Side-chain swaps in a minibinder against a LuxR family regulator

The target is a LuxR family transcriptional regulator from Escherichia coli.

Target sequence: MLIIIMTRDRYLEYGLMRILSGYQVTTGRELFNAGKQRQSLPEDSYVILCDRNLERLTYSMFCGRRFLVIPVSSVRCLTDIRQTIRRGAWLFGHTARPLTRTEMVVVFGVVFHDYGFTFLADRLGITMKTVCAHLYNAMEKNGMRGVSIKYLCNTIDR

Starting binder sequence: SKARLKALKERLRKIIKRAKKLKKRFPGNKKVDESLEAAQNLLKSVNDPGEFEIKLWRVIGVVEYIGEGAEEAEEEAEAQ

Folding the sequences together gives this model.
Amino acid sequence: MLIIIMTRDRYLEYGLMRILSGYQVTTGRELFNAGKQRQSLPEDSYVILCDRNLERLTYSMFCGRRFLVIPVSSVRCLTDIRQTIRRGAWLFGHTARPLTRTEMVVVFGVVFHDYGFTFLADRLGITMKTVCAHLYNAMEKNGMRGVSIKYLCNTIDR
Amino acid sequence: SKARLKALKERLRKIIKRAKKLKKRFPGNKKVDESLEAAQNLLKSVNDPGEFEIKLWRVIGVVEYIGEGAEEAEEEAEAQ
């Protein structure tokens, strides 16, 4: 089980990394860093602590995998995290096609960092056409063929 | 529980000590001063253990992240 912190609040991110050090824990910034080559994802179960406005991104990136989403705003203490892991609505890969790491890196780069395609292409050592293909495949795997990537940038309406 | 709150406050006091060391090392740094103030204000606040714990997690991050930023800026200035 790998805990992934997906928050734009850098202070909370740092604090959670310290508090959750007893778990296998990382950040989305580290795991999906376009400038680093990484092996395939190291675990087959993921707990994502994310901002509410990153939920669409999170569900789309982890489709086809075993994962649990915990909104950071729903957590007051470590007991809340433990409770949700034990009793939470775990999602399992009902599709046979999870996103590849490169597809996840590209989607994360566009949605989380607002990177341009040229920047991603340069960082990944691929063409802009290949970046676009990764985005298209990620959307298709999510059943969103022809849907703009901007849908994943959208916040949950308040 | 009173024991959990006491342990959390002890950890907060350690974070305050770290923030005071940063203030001494980086005098006049507004972000460092604000990080110390944030930690001290949490110690004075309402003491619900659950609410206190999440706020402590963020304050740990404030002190550590701002401290790292100040150290990086110092290294860049010295490298010139």

Every structure and every effect on binding described here is predicted by computation, not measured.

1. For the V62M variant, predicted binding to the target improves greatly over the starting design. Position 62, in the binder's third helix, rests against the target's Y11 with either side chain. The partner is the same, so the gain may come from fit: methionine is longer and more flexible than valine, and its sulfur suits aromatic rings. This candidate becomes the baseline.

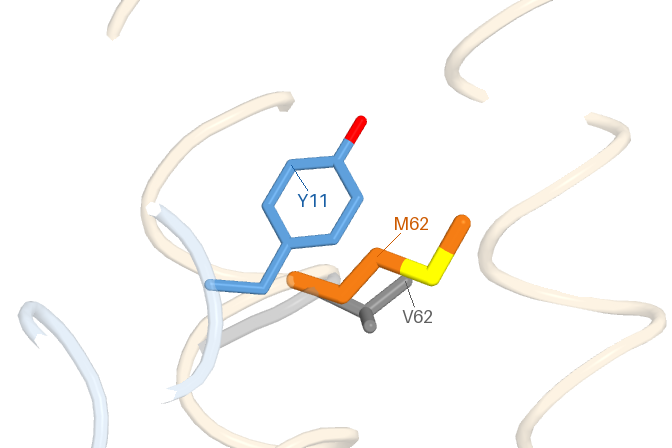
The V62M swap beside target Y11, with the old side chain in gray, the new one in orange and the target in blue. These views use one predicted model apiece and draw its polar contacts as dashes; some don't hold up in repeat predictions, and the text doesn't count them.

2. In terms of predicted binding, E53A with R58I makes the binder far inferior to the baseline. Both positions lie in the third helix. R58 forms a salt bridge with the target's D9 and lies against Y11 and L12, whereas isoleucine retains only L12. Position 53 trades the target's C77 for R76, and binder R4 gains a salt bridge to target D80 while nearing the like-charged R76. The lost bridge to D9 is a plausible cause, but the pair cannot be separated. Neither swap is kept.

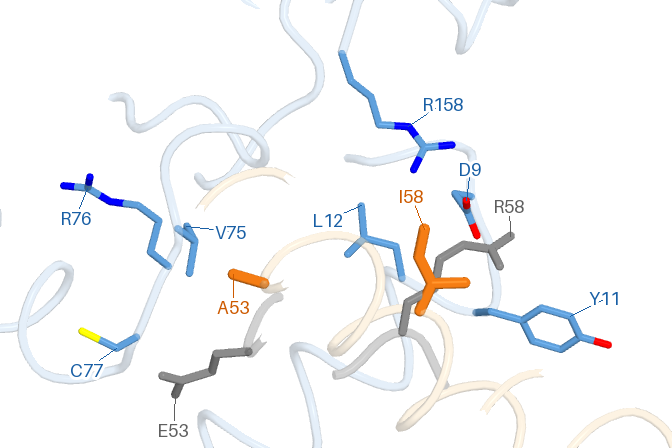
R58I and E53A, with target residues including D9, Y11, L12, R76 and C77.

3. The M62I variant is expected to bind the target much less tightly than the baseline. Isoleucine still touches the target's Y11, but like valine it branches close to the backbone. Since both fare poorly, the ring seems to favor a flexible, unbranched neighbor. M62 stays.

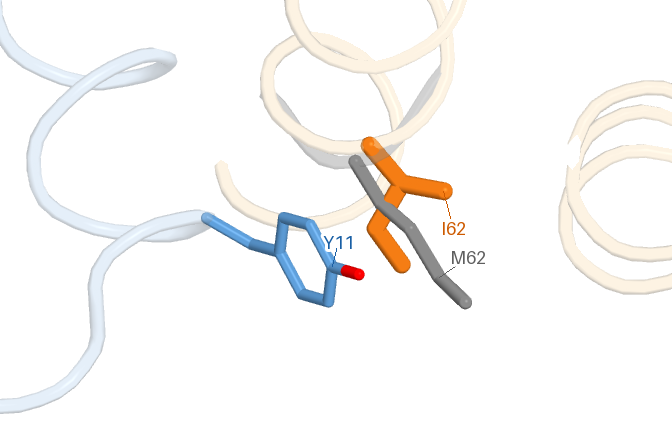
M62I next to target Y11.

4. For the W57M variant, modelled binding deteriorates. From the third helix, W57 reaches a largely hydrophobic patch formed by the target's L16, I19, V75, C77 and L78. Methionine lets go of L16 and V75, and binder E68 loses its packing against target Y14 and its salt bridge to R18. A slender chain probably cannot cover the surface that the broad indole does, and W57 is retained.

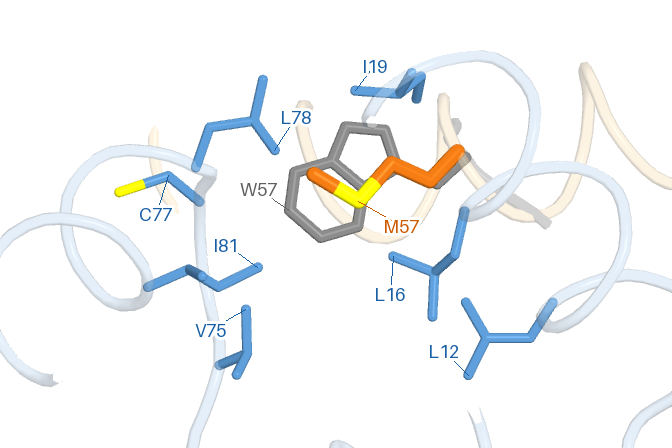
W57M among target residues including L16, I19, V75, C77 and L78.

5. In computed binding, R58Q leaves the binder far inferior to the baseline. Glutamine hydrogen-bonds to the target's D9 and still meets L12, but the salt bridge and the contact with Y11 disappear. A neutral polar group is apparently a poor substitute for a positive charge opposite this aspartate. The swap is dropped.

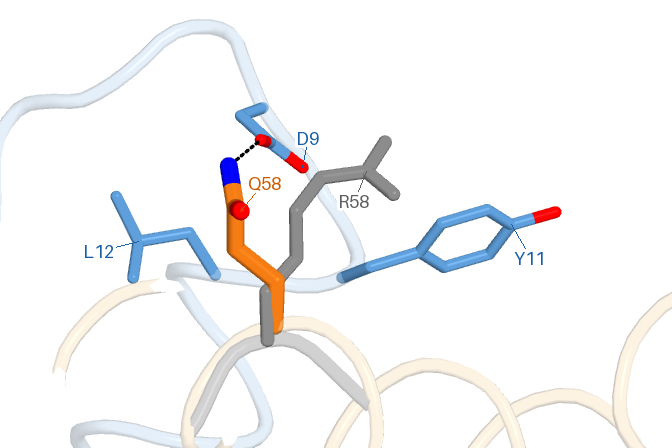
R58Q with target D9, Y11 and L12.

6. The candidate carrying E53D and Y65W is predicted to bind much less tightly than the baseline. The shorter acid at 53 moves from the target's C77 to R76. Farther along the third helix, tryptophan at 65 keeps the tyrosine's contacts with target Y11 and Y14 and adds R10. The wider contact does not rescue the candidate, though either swap could be responsible for the loss. Both are discarded.

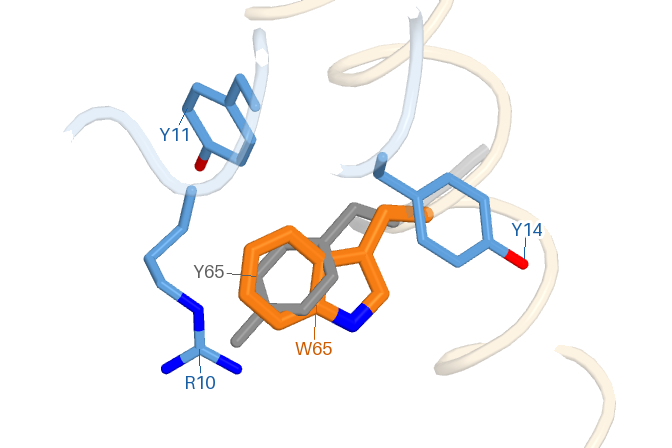
Y65W with target R10, Y11 and Y14.

7. For the E68D variant, predicted binding improves. Either acid at this third-helix position leans on the target's Y14, hydrogen-bonds to it and forms a salt bridge with R18, so the contacts do not explain the difference. D68 joins M62 in the baseline.

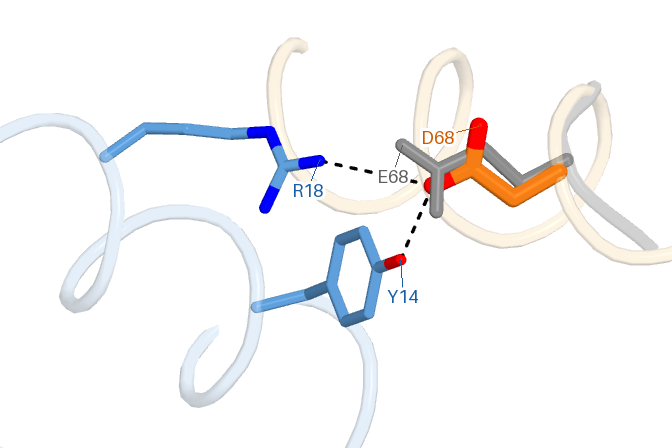
E68D beside target Y14 and R18.

8. In terms of modelled binding, I54F with N in place of I66 (I66N) makes the binder superior to the baseline. Both sites are on the third helix. Position 54 leaves the target's V75 and R76 for L12, a natural partner for a phenyl ring, while N66 stays against target Y11 and adds a hydrogen bond to it. Binder E53 gains a hydrogen bond to the backbone of target L78, and binder W57 and I60 reach target R76 and R18, respectively. In exchange, R58 loses target L12, and D68 its salt bridge to target R18. Neither swap can be credited alone, and both enter the baseline.

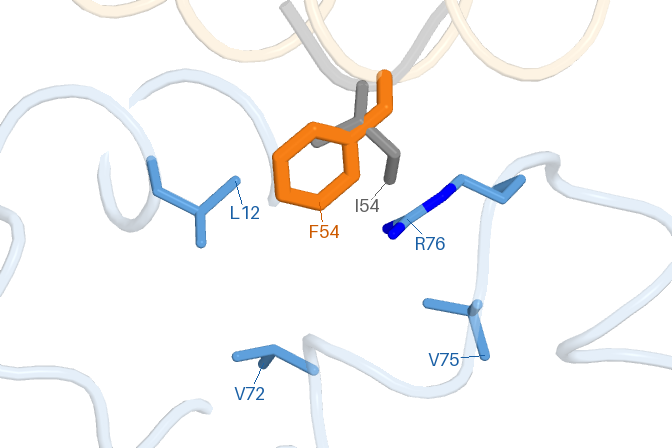
I54F with target L12, V72, V75 and R76.

9. The candidate with E64D and D68E is expected to bind about as well as the baseline. In the third helix, E64 lies against the target's Y14 and R18, whereas D64 makes a salt bridge to R18 instead. Position 68 holds target Y14 as before. The new bridge may offset the loss of binder E53's backbone hydrogen bond and of W57's contact with target R76. The baseline is unchanged.

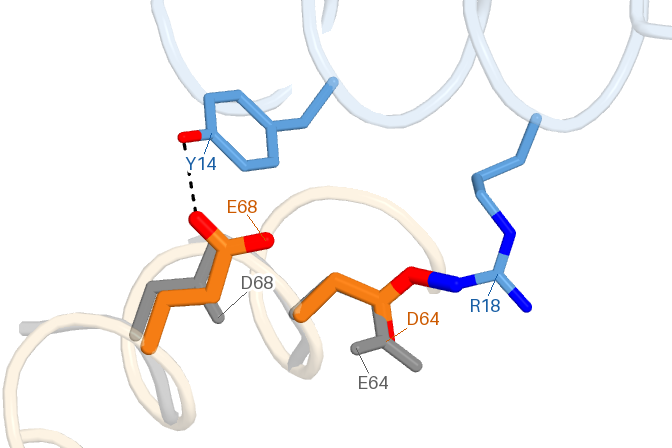
E64D and D68E near target Y14 and R18.

10. For the Y65D variant, computed binding deteriorates sharply. Y65 spans the target's R10, Y11 and Y14, while aspartate reaches only Y11, albeit with a hydrogen bond. The binder also shifts on the target: its E53 loses C77 and L78, its W57 loses L16, and its F54 moves onto G15 and L16. A small charged group seems unable to replace the ring's broad surface, and Y65 stays.

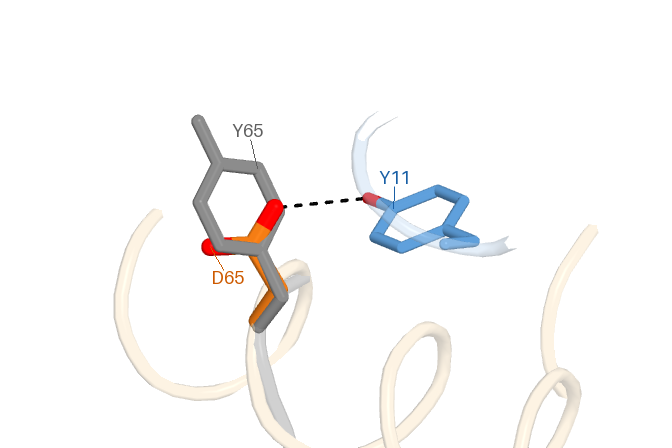
Y65D beside target Y11, with the old binder laid onto the new pose.

11. In predicted binding, W57M makes the binder inferior to the present baseline. Methionine keeps the target's L16 and I19 and picks up L12 and G15, but abandons the stretch from V75 to L78. Binder E53 also loses its hydrogen bond there. As in candidate 4, methionine appears too small to span the patch, so the swap is rejected.

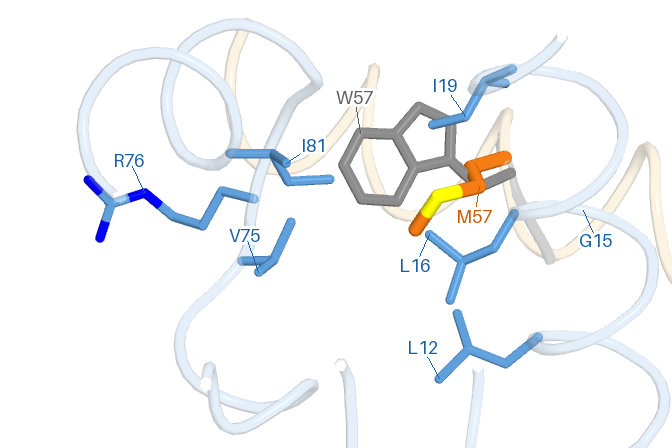
W57M with target residues including L12, G15, L16, I19, V75 and R76.

12. The E64A variant is predicted to bind about as well as the baseline. Alanine still touches the target's R18 but no longer Y14, and binder E53's backbone hydrogen bond and W57's contact with target R76 lapse. The acid at 64 therefore seems to contribute little, despite the nearby arginine. The baseline keeps E64.

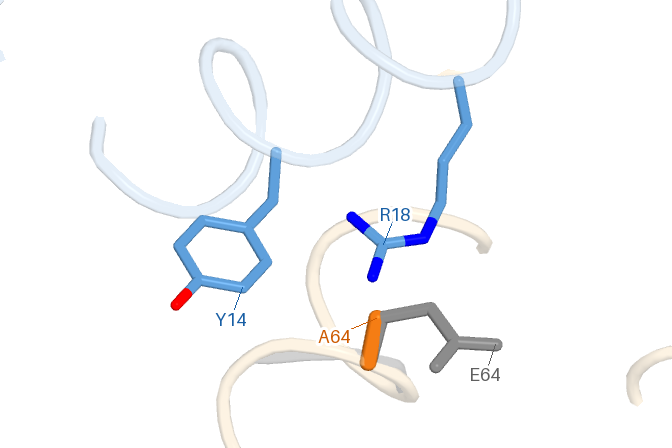
E64A beside target Y14 and R18.

13. For the R58L variant, modelled binding deteriorates. Leucine meets the target's L12 but gives up Y11 and the salt bridge to D9. The binder settles into a different pose, with its E53 leaving target C77 and L78 and its F54 gaining G15 and L16. The new nonpolar contacts apparently do not repay the lost charge pair, and R58 remains.

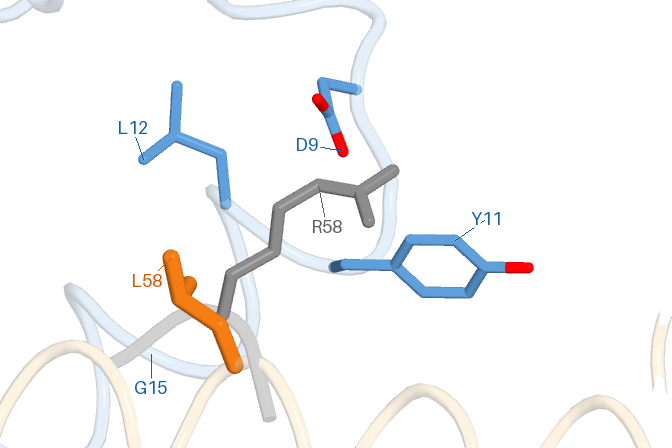
R58L with target D9, Y11, L12 and G15.

14. In terms of computed binding, R58F makes the binder far inferior to the baseline. Phenylalanine touches the target's D9 and Y11, the same partners as arginine, but offers the carboxylate no countercharge. Together with the glutamine and leucine variants, this suggests that filling the space is insufficient without the salt bridge. The swap is set aside.

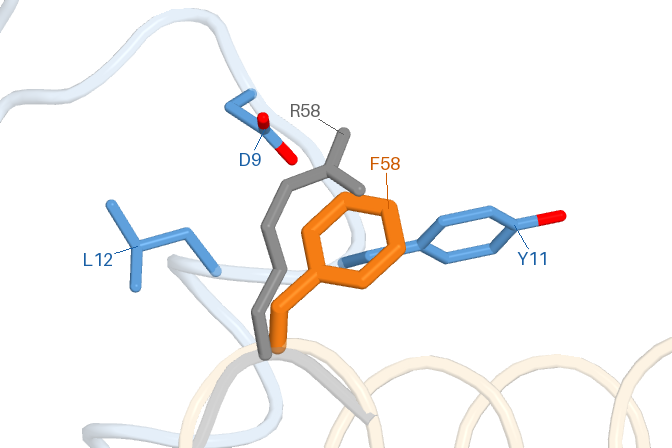
R58F with target D9, Y11 and L12.

15. The candidate combining E53W and F54G is expected to bind far less tightly than the baseline. W53 lies against the target's R76 and C77 without the glutamate's hydrogen bond to L78, and G54 only grazes target L12. Glycine removes a hydrophobic side chain and tends to destabilize helices, although this pair alone cannot apportion the loss. Neither swap is carried forward.

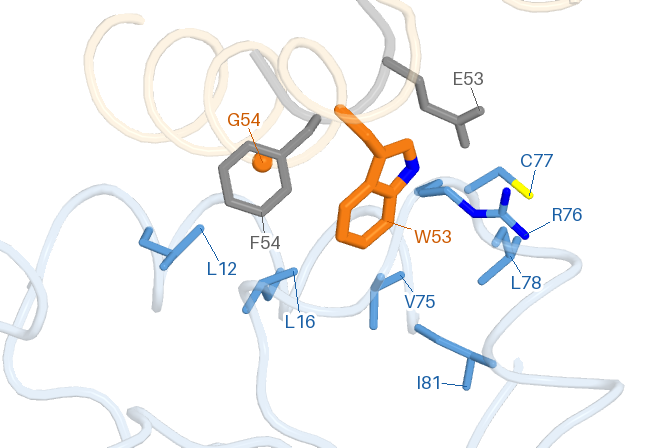
E53W and F54G with target residues including L12, R76, C77 and L78.

16. For the variant with E64D and Y65F, predicted binding deteriorates greatly. D64 keeps the target's Y14 and forms a salt bridge with R18, while F65 retains target R10, Y11 and Y14. Binder E53's backbone hydrogen bond and W57's contact with target R76 vanish, but candidates 9 and 12 tolerate those losses along with changes at 64. Suspicion thus falls on the missing tyrosine hydroxyl, though Y65F is not tested alone and the contacts show no role for that group. The baseline stands.

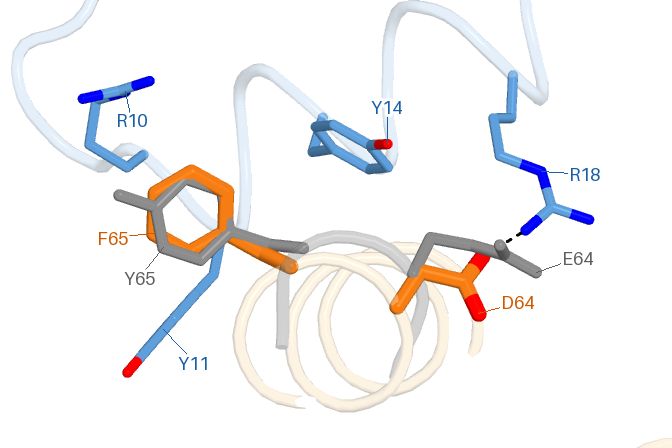
Y65F and E64D with target R10, Y11, Y14 and R18.

17. In modelled binding, E53W alone makes the binder inferior to the baseline. Tryptophan rests on the target's R76 and C77 and hydrogen-bonds to the backbone of R76 instead of L78. Among other changes, binder R4 approaches the like-charged target R76, and binder I60 and Y65 lose target R18 and R10, so the bulky ring may disturb the wider fit. The loss is milder than in candidate 15, implying that F54G adds harm there. E53 stays.

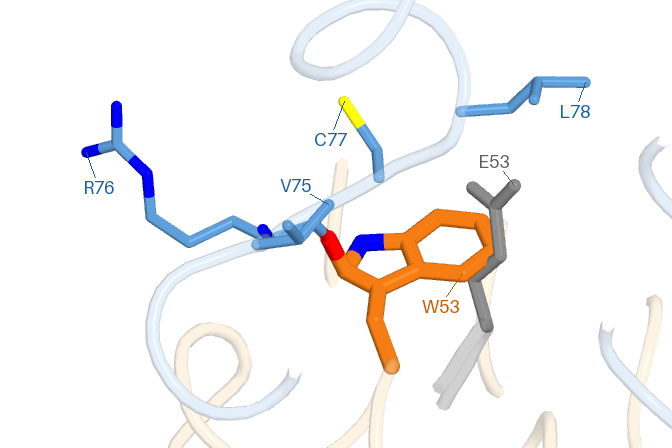
E53W beside target V75, R76, C77 and L78.

18. The N66D variant is predicted to bind less tightly than the baseline. Both side chains touch the target's Y11 and hydrogen-bond to it, and the only lost contact, between binder W57 and target R76, is dispensable elsewhere. The contacts leave the result unexplained, though a charged group may be costlier than an amide to withdraw from water. N66 is kept.

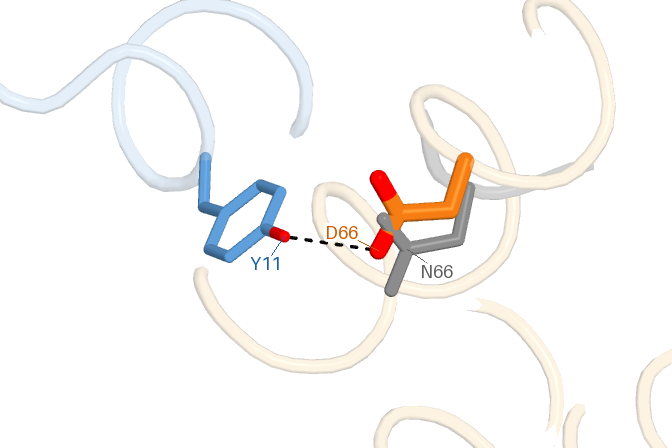
N66D next to target Y11.

19. For the D68E variant, computed binding persists essentially unchanged. Either acid touches and hydrogen-bonds to the target's Y14, although binder E64 now loses contact with that ring. The advantage of aspartate in candidate 7 thus seems to depend on the surrounding sequence. The baseline retains D68.

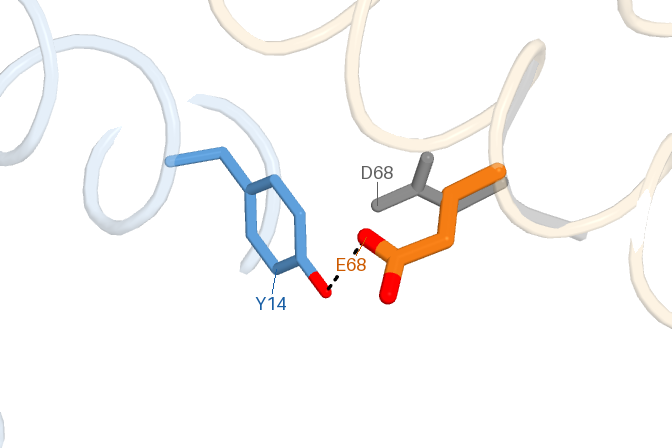
D68E next to target Y14.

The best design overall is candidate 8, which carries I54F, V62M, I66N and E68D. It is predicted to bind far better than the starting design, and its interface is modelled with confidence.

Final binder sequence: SKARLKALKERLRKIIKRAKKLKKRFPGNKKVDESLEAAQNLLKSVNDPGEFEFKLWRVIGMVEYNGDGAEEAEEEAEAQ

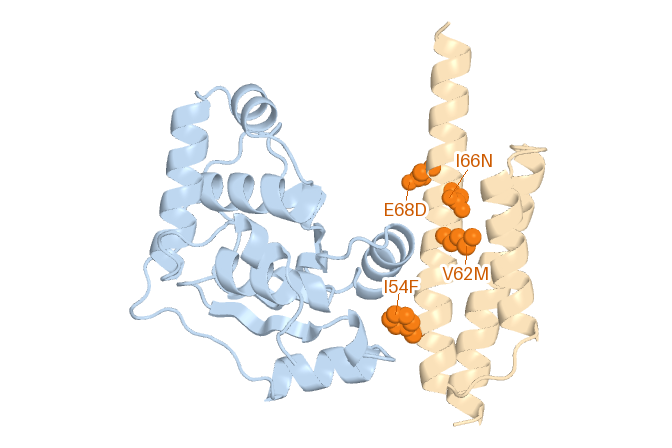
The final complex, with the target in pale blue, the binder in pale orange and the side chains that differ from the start as orange spheres.

The predictions favor a binder whose third helix presents large nonpolar surfaces alongside a well-placed positive charge. Tryptophan at 57 spans the target's L16, I19 and V75 to L78, and arginine at 58 pairs with target D9. Flexible methionine at 62 suits target Y11, and tyrosine at 65 covers target R10, Y11 and Y14. Phenylalanine at 54 and neutral asparagine at 66 are favored as a pair, and glutamate is preferred to tryptophan at 53. There is more freedom at 64, where alanine serves, and at 68, where either acid suits the final design.

The predictions disfavor removing the charge at 58, shrinking 57 to methionine, placing valine or isoleucine at 62, and putting aspartate at 65 or 66. Glycine at 54 and other aromatic rings at 65 also look unfavorable, though that evidence comes only from paired swaps.